# Side-chain swaps in a nanobody against UPF0235 protein EDD80_10818

The target is the bacterial UPF0235 protein EDD80_10818: MIQPHAEGVILFLHIQPGASTTEVAGLYGDSLKIRVHAPPVDGKANKALLDFLTKLFDVPRSRVQLLKGETGRKKSVLIRGISLPAAKAVLPEK

The starting nanobody, numbered sequentially along its chain, is: EVQLVESGGGVVQPGGSLRLSCVASRIYYRLSAMAWYRQTPGNQRDWLATILRNGITLYADSVKGRFTVSRDNAKNTVYLQMNSLRPEDTALYYCRDREYDYWGQGTLVTVSS

Modelled complex:
């Protein structure tokens, strides 16, 4: 799930920590499912997630901001400086 | 209007390989996030693979390990290397610019003994 924002787009994510690799794992309901190679402790999964998103969307780390879900599996992330069509082109289908 | 042109389709035996190409027709147009799809008669197009501007690739489970998408930005071209082909890979193969939603005409791949 992705929505427009005045500064870019907002992603709605479902996170699965403790994975062997960090990767997009498809869709989960209205959310993008991401497996994260990090333990679910001390913000390590959040850091790994945000670092992964900078690479996936090809934006600087300063443009990636966790908005909600700091301690949960459901998260929202703002990606600044990207159009909605460009962001949608990154996502898997089905 | 931008046209994407696929090529490299043909007839191949099971276990064989083919390399598909996709190039844009227009000189100032640069390929963006590019994807490959295939379609059999009576079915919707199935997404196979995406390659982003920065070279990151994503694959559908059905082709992961057998197909490789790549790009050559200097030639404004995207490729699909298809290995270990099976009869069920027989389809019309399309490329698509996902950012601008341009499609090619398709190139036919037939895998038969």
């Amino acid at each position: 799930m992705i929505q427009p924002h005045a500064e870019g787009v907002i992603l709605f994510l479902h996170i699965q920590p403790g994975a062997s690799t960090t990767e997009v794992a498809g869709l989960y309901g209205d959310s993008l499912k991401i497996r994260v190679h990090a333990p679910p402790v001390d913000g390590k999964a959040n850091k790994a997630l945000l670092d992964f998103l900078t690479k996936l969307f090809d934006v600087p780390r300063s443009r990636v901001q966790l908005l909600k879900g700091e301690t949960g599996r459901k998260k929202s992330v703002l990606i600044r400086g990207i159009s909605l069509p460009a962001a949608k082109a990154v996502l898997p289908e089905k | 209007e931008v046209q994407l042109v696929e090529s490299g389709g043909g007839v191949v035996q099971p276990g064989g390989s083919l390399r598909l190409s996709c190039v844009a027709s227009r000189i100032y147009y640069r390929l963006s996030a590019m994807a490959w799809y295939r379609q059999t008669p009576g079915n919707q197009r199935d997404w196979l693979a995406t390659i982003l501007r920065n070279g990151i690739t994503l694959y559908a489970d059905s082709v992961k390990g057998r197909f490789t998408v790549s790009r050559d930005n200097a030639k404004n071209t995207v490729y699909l290397q298809m290995n270990s082909l099976r009869p069920e890979d027989t389809a019309l193969y399309y490329c698509r610019d996902r950012e601008y939603d341009y499609w090619g005409q398709g190139t036919l791949v037939t895998v038969s003994s």

All structures and effects on binding here are computed, not measured.

1. The first mutant is I56->Q/R98->L. In the nanobody's CDR2, I56 rests against target K55 and L56. In CDR3, R98 forms a salt bridge with target E93 and hydrogen bonds to the backbone of target K88, A89 and L91. Predicted affinity falls, and the starting design stays. No reliable bound structure emerges. Leucine cannot make arginine's polar bonds and glutamine is less hydrophobic than isoleucine, so either swap could be responsible.

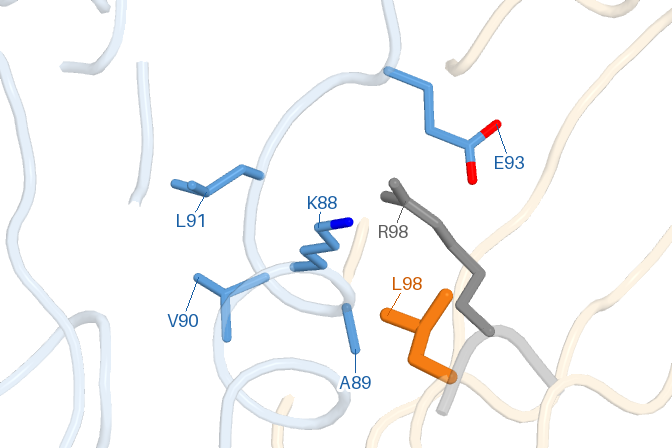
R98->L, with the old side chain gray, the new one orange, and target K88, A89, V90, L91 and E93 blue. The close-ups each come from a single predicted structure, whose polar contacts are dashed; some don't hold up in repeat predictions, and the text doesn't count them.

2. N54->Y/L58->M changes two CDR2 residues: N54, which hydrogen bonds to the backbone of target K55, and L58, which lies against target P92. The result is a fall in predicted affinity. The nanobody's placement becomes uncertain. Losing asparagine's short-range hydrogen bond is a plausible cause, though the two swaps cannot be separated here.

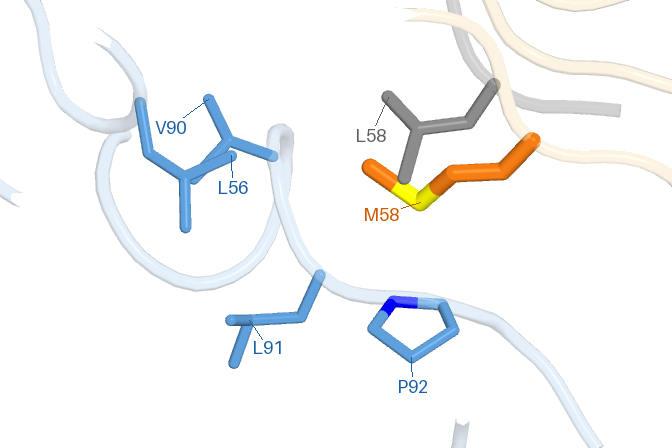
L58->M beside target L56, V90, L91 and P92.

3. L52->G/R98->H removes the nanobody side chain that covers target V90 and replaces the arginine paired with target E93. Predicted affinity falls, and the model settles on no clear complex. Glycine probably leaves a hydrophobic gap, while histidine, shorter and mostly uncharged, is a poor partner for glutamate.

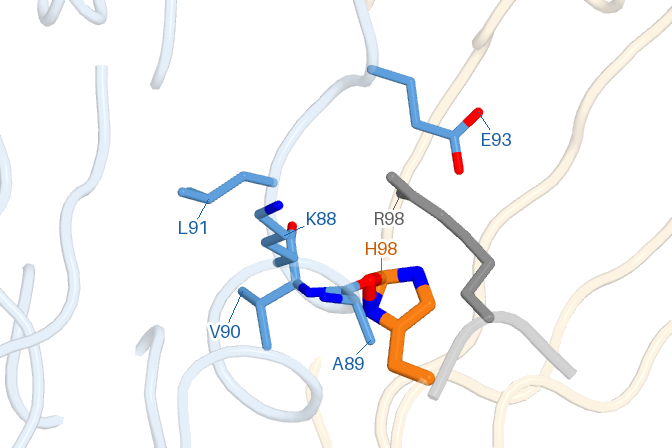
R98->H beside target K88, A89, V90, L91 and E93.

4. N54->F/R98->Y puts aromatic rings at two nanobody positions that hydrogen bond to the target's backbone, one at K55 and the other at K88, A89 and L91. Again predicted affinity falls, with no dependable structure to inspect. Phenylalanine's side chain cannot donate a hydrogen bond and tyrosine has no positive charge, so the added bulk probably fails to repay the lost polar contacts.

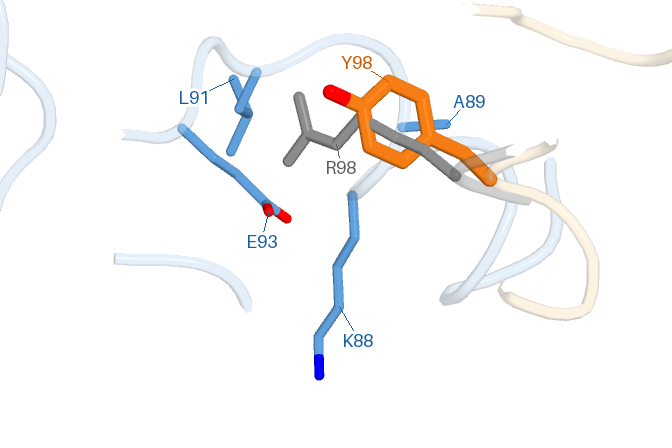
R98->Y beside target K88, A89, L91 and E93.

5. The single swap R98->K replaces the nanobody arginine that links target E93 with the nearby backbone. Predicted affinity rises, making this the best design so far. Lysine keeps the salt bridge, the packing against target A89 and the hydrogen bonds to the backbone of target A89 and L91, but gives up the one to K88. The contacts alone do not explain the gain; perhaps the compact ammonium group fits among these oxygens with less strain.

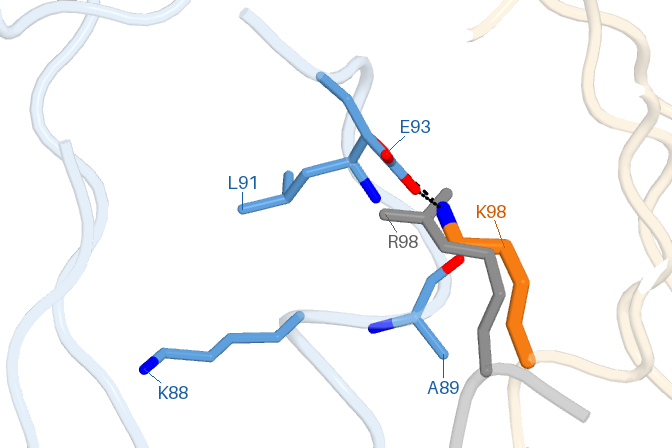
R98->K beside target K88, A89, L91 and E93.

6. With K98 carried forward, the next mutant is I56->V/L58->Y/E99->R. Nanobody I56 sits against target K55 and L56, L58 now meets target V24 as well as P92, and E99 in CDR3 grazes target A89. Predicted affinity falls sharply, and no convincing complex forms. Valine may be too short, tyrosine too bulky, or the charge reversal unwelcome beside nanobody K98.

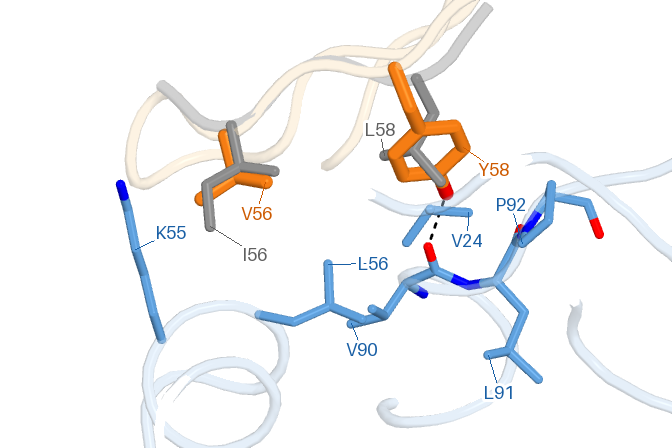
L58->Y and I56->V with target V24, K55, L56, V90, L91 and P92.

7. T50->V/N54->I/L58->S lies entirely in CDR2. T50 brushes target A89, N54 bonds to the backbone of target K55, and L58 covers target V24 and P92. A large fall in predicted affinity follows, leaving the binding geometry unresolved. The likely trouble is a double mismatch: a hydrophobic residue replaces a hydrogen bond donor, and a small polar one faces a hydrophobic patch.

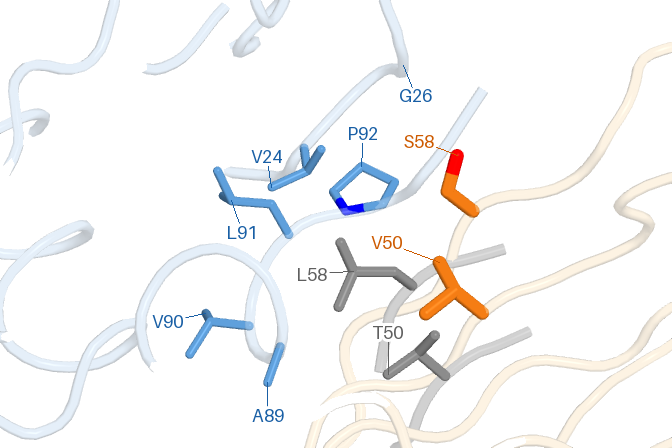
L58->S and T50->V with target V24, G26, A89, V90, L91 and P92.

8. In L58->G/R96->I, the nanobody residues replaced are the leucine over target V24 and P92 and a CDR3 arginine that, like K98, forms a salt bridge with target E93. Predicted affinity falls steeply. The model cannot place this mutant reliably, but glycine offers no side chain for packing and isoleucine no charge, so both losses may contribute.

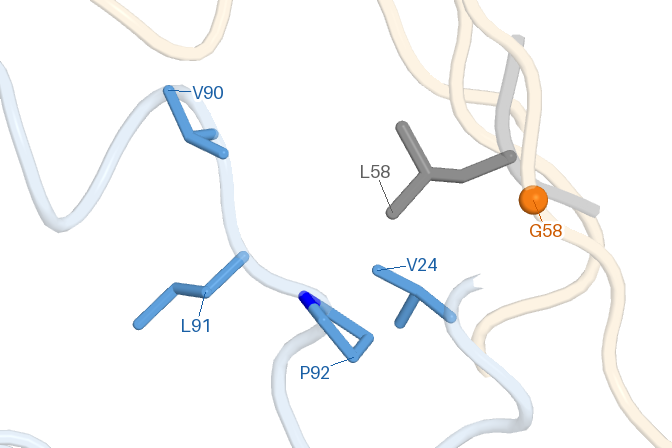
L58->G beside target V24, V90, L91 and P92.

9. Y28->I/L58->M alters a CDR1 tyrosine with no lasting target contact, along with the same leucine over target V24 and P92. Predicted affinity rises, and both swaps join the best design so far. I28 makes no regular contact either, while M58 keeps leucine's partners and adds target L91. Methionine's longer, flexible chain may follow this hydrophobic patch better, although a contribution from I28 cannot be excluded. Mutant 2 also carries M58, which suggests that N54->Y is the liability there.

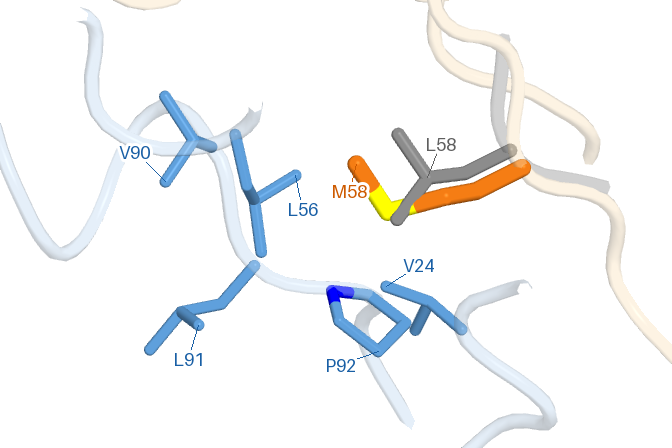
L58->M beside target V24, L56, V90, L91 and P92.

10. R30->S/E99->D/Y100->R acts at the margins. Nanobody R30 in CDR1 and Y100 in CDR3 have no consistent partner, and E99 only skims target A89. Predicted affinity falls a long way. D99 still skims A89, and S30 and R100 remain unengaged. Elsewhere, nanobody M58 reaches target L56 and nanobody D61 gains a salt bridge with target R35, but framework residues Y37 and W47 lose their hold on target E93, including Y37's hydrogen bond. The swaps may shift the nanobody at the expense of that anchor.

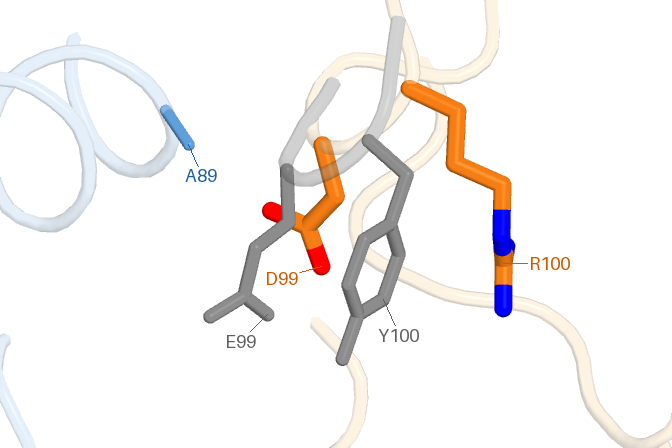
E99->D and Y100->R with target A89.

11. Y29->F/S32->N/L52->I combines two CDR1 positions that lack stable target contacts with the CDR2 leucine on target V90. Predicted affinity rises sharply, and all three swaps are kept. I52 still packs against V90, N32 now touches it lightly, F29 has no regular partner, and nanobody E99 settles against target A86. Isoleucine branches closer to the backbone and may seat CDR2 more firmly, but the CDR1 swaps could share the credit.

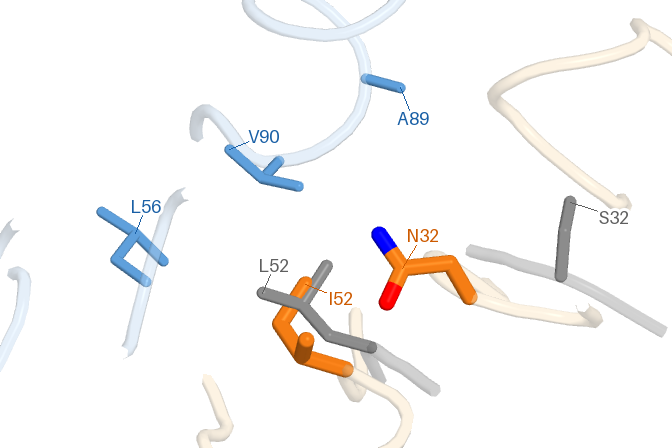
L52->I and S32->N with target L56, A89 and V90.

12. The next mutant is R30->S/I52->L/E99->D. In the best design so far, R30 has acquired a salt bridge with target D58, I52 covers target V90, and E99 leans on target A86. There is a steep fall in predicted affinity. S30 loses the bridge, the shorter D99 merely grazes target A89, and L52 still meets V90. Either the lost peripheral contacts or the return to leucine's shape could account for the result.

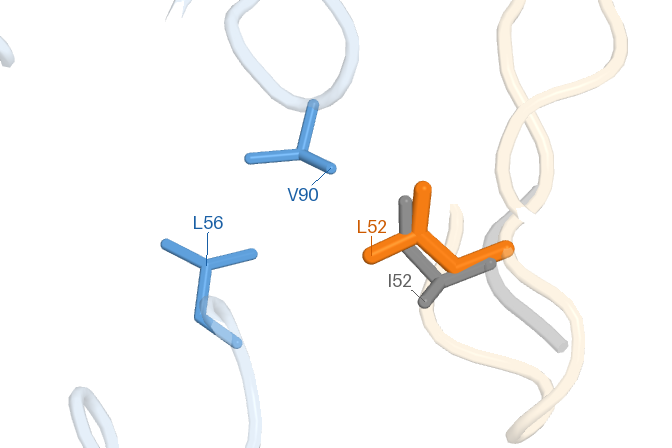
I52->L beside target L56 and V90.

13. A33->L/I52->W/M58->W enlarges three nanobody side chains. A33 in CDR1 faces target A89, I52 faces target V90, and M58 now spans target V24, V90, L91 and P92. Predicted affinity falls heavily, and no trustworthy arrangement of the pair is found. These sites are probably too closely packed for so much extra volume, even when it is hydrophobic.

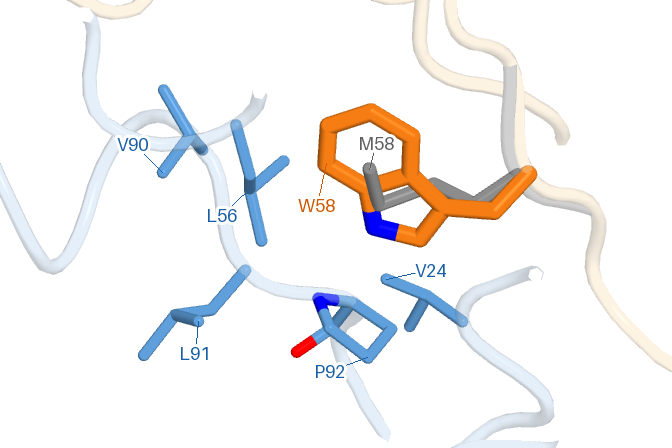
M58->W laid onto the earlier design's pose, with target V24, L56, V90, L91 and P92.

14. M58->I/E99->D shortens both the nanobody methionine spread over that hydrophobic patch and the glutamate against target A86. Predicted affinity falls. I58 holds target V24 and P92 but not V90 or L91, D99 just brushes target A89, and nanobody K98 loses its hydrogen bond to the backbone of target L91. New packing of nanobody L31 on target F57 and of I52 on target L56 apparently does not compensate. Reach at position 58 seems to matter, though this mutant does not isolate it.

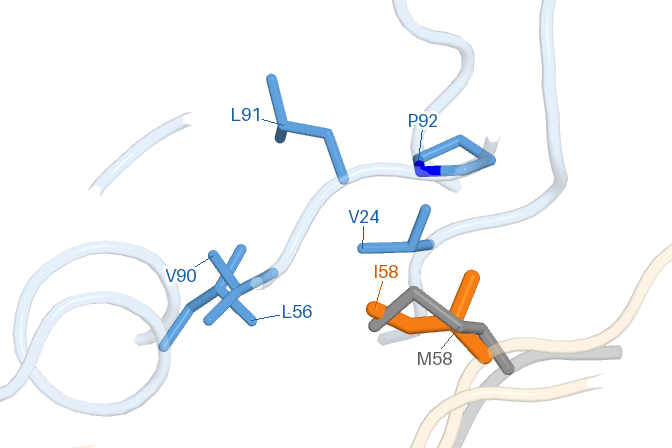
M58->I beside target V24, L56, V90, L91 and P92.

15. R30->S/E99->D/Y100->R repeats the swaps of mutant 10, now in a nanobody carrying F29, N32 and I52. Here R30 pairs with target D58, E99 rests on target A86, and Y100 has no persistent contact. Predicted affinity rises, so this becomes the best design so far. S30 and R100 have no regular partners, and D99 only skims target A86 and A89, which leaves the gain unexplained. Context evidently matters: mutants 10 and 12 also carry S30 and D99 but have leucine at 52, hinting that isoleucine there helps accommodate them.

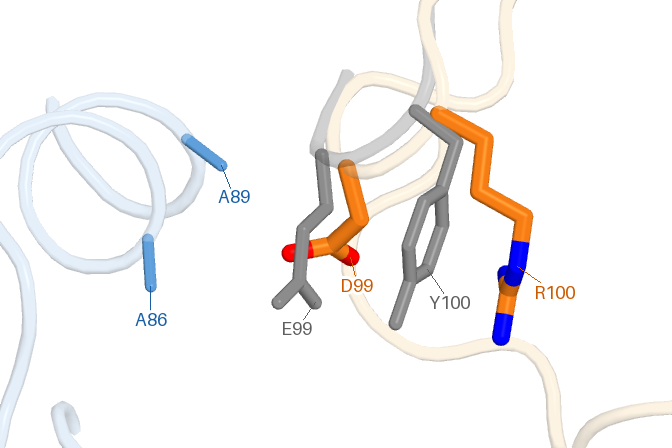
E99->D and Y100->R with target A86 and A89.

16. A33->W/I52->L/I56->V changes the nanobody alanine on target A89, the isoleucine on target V90, and the isoleucine that now lies across target F52, K55 and L56. Predicted affinity falls sharply, with no well-defined complex. Tryptophan probably cannot fit where alanine's methyl group sits, and the two subtler swaps may also loosen the packing.

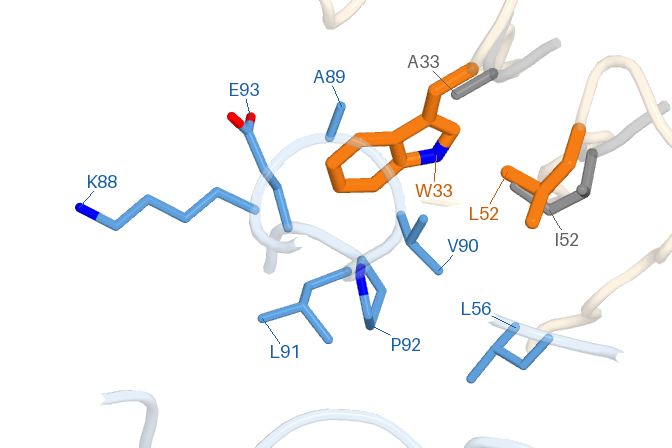
A33->W and I52->L with target L56, K88, A89, V90, L91, P92 and E93.

The best design overall is mutant 15, whose predicted affinity is far above that of the start and whose interface is modelled with confidence. It carries Y28->I/Y29->F/R30->S/S32->N/L52->I/L58->M/R98->K/E99->D/Y100->R.

Its sequence is: EVQLVESGGGVVQPGGSLRLSCVASRIIFSLNAMAWYRQTPGNQRDWLATIIRNGITMYADSVKGRFTVSRDNAKNTVYLQMNSLRPEDTALYYCRDKDRDYWGQGTLVTVSS

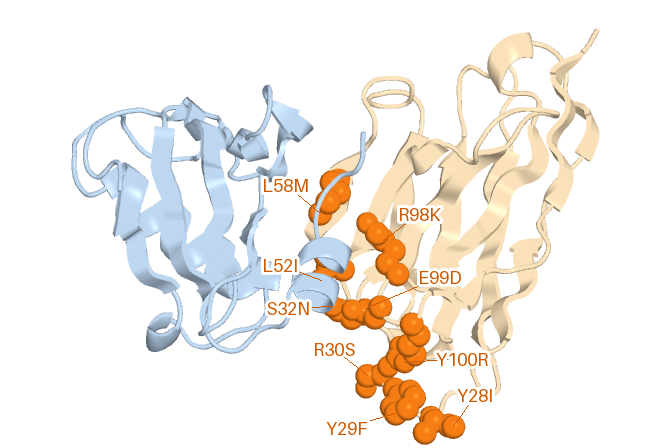
The final complex, with the target pale blue, the nanobody pale orange, and side chains that differ from the start as orange spheres.

The predictions favor a binder that surrounds target E93 with salt bridges from R96 and K98, a hydrogen bond from Y37, and packing from Y37 and W47. At binder position 98, lysine also bonds to the target's backbone, and its advantage over arginine is the only effect shown by a lone swap.

Beside this charged anchor, they favor closely fitted hydrophobic side chains: a small A33 against target A89, a branched I52 on target V90, I56 across target F52, K55 and L56, and a long, flexible M58 over target V24, V90, L91 and P92. Polar CDR2 residues complete the interface, with N54 bonding to the backbone of target K55 and R53 pairing with target D58.

The predictions disfavor mutants that remove the binder's positive charge at 96 or 98, put bulk at 33 or 52, replace N54 with a hydrophobic or aromatic residue, shorten I56 or make it polar, or place a small or aromatic residue at 58. All these warnings come from combined swaps. Peripheral positions such as 30, 99 and 100 are best judged in context, since the same swaps can make predicted affinity fall in one design and rise in another.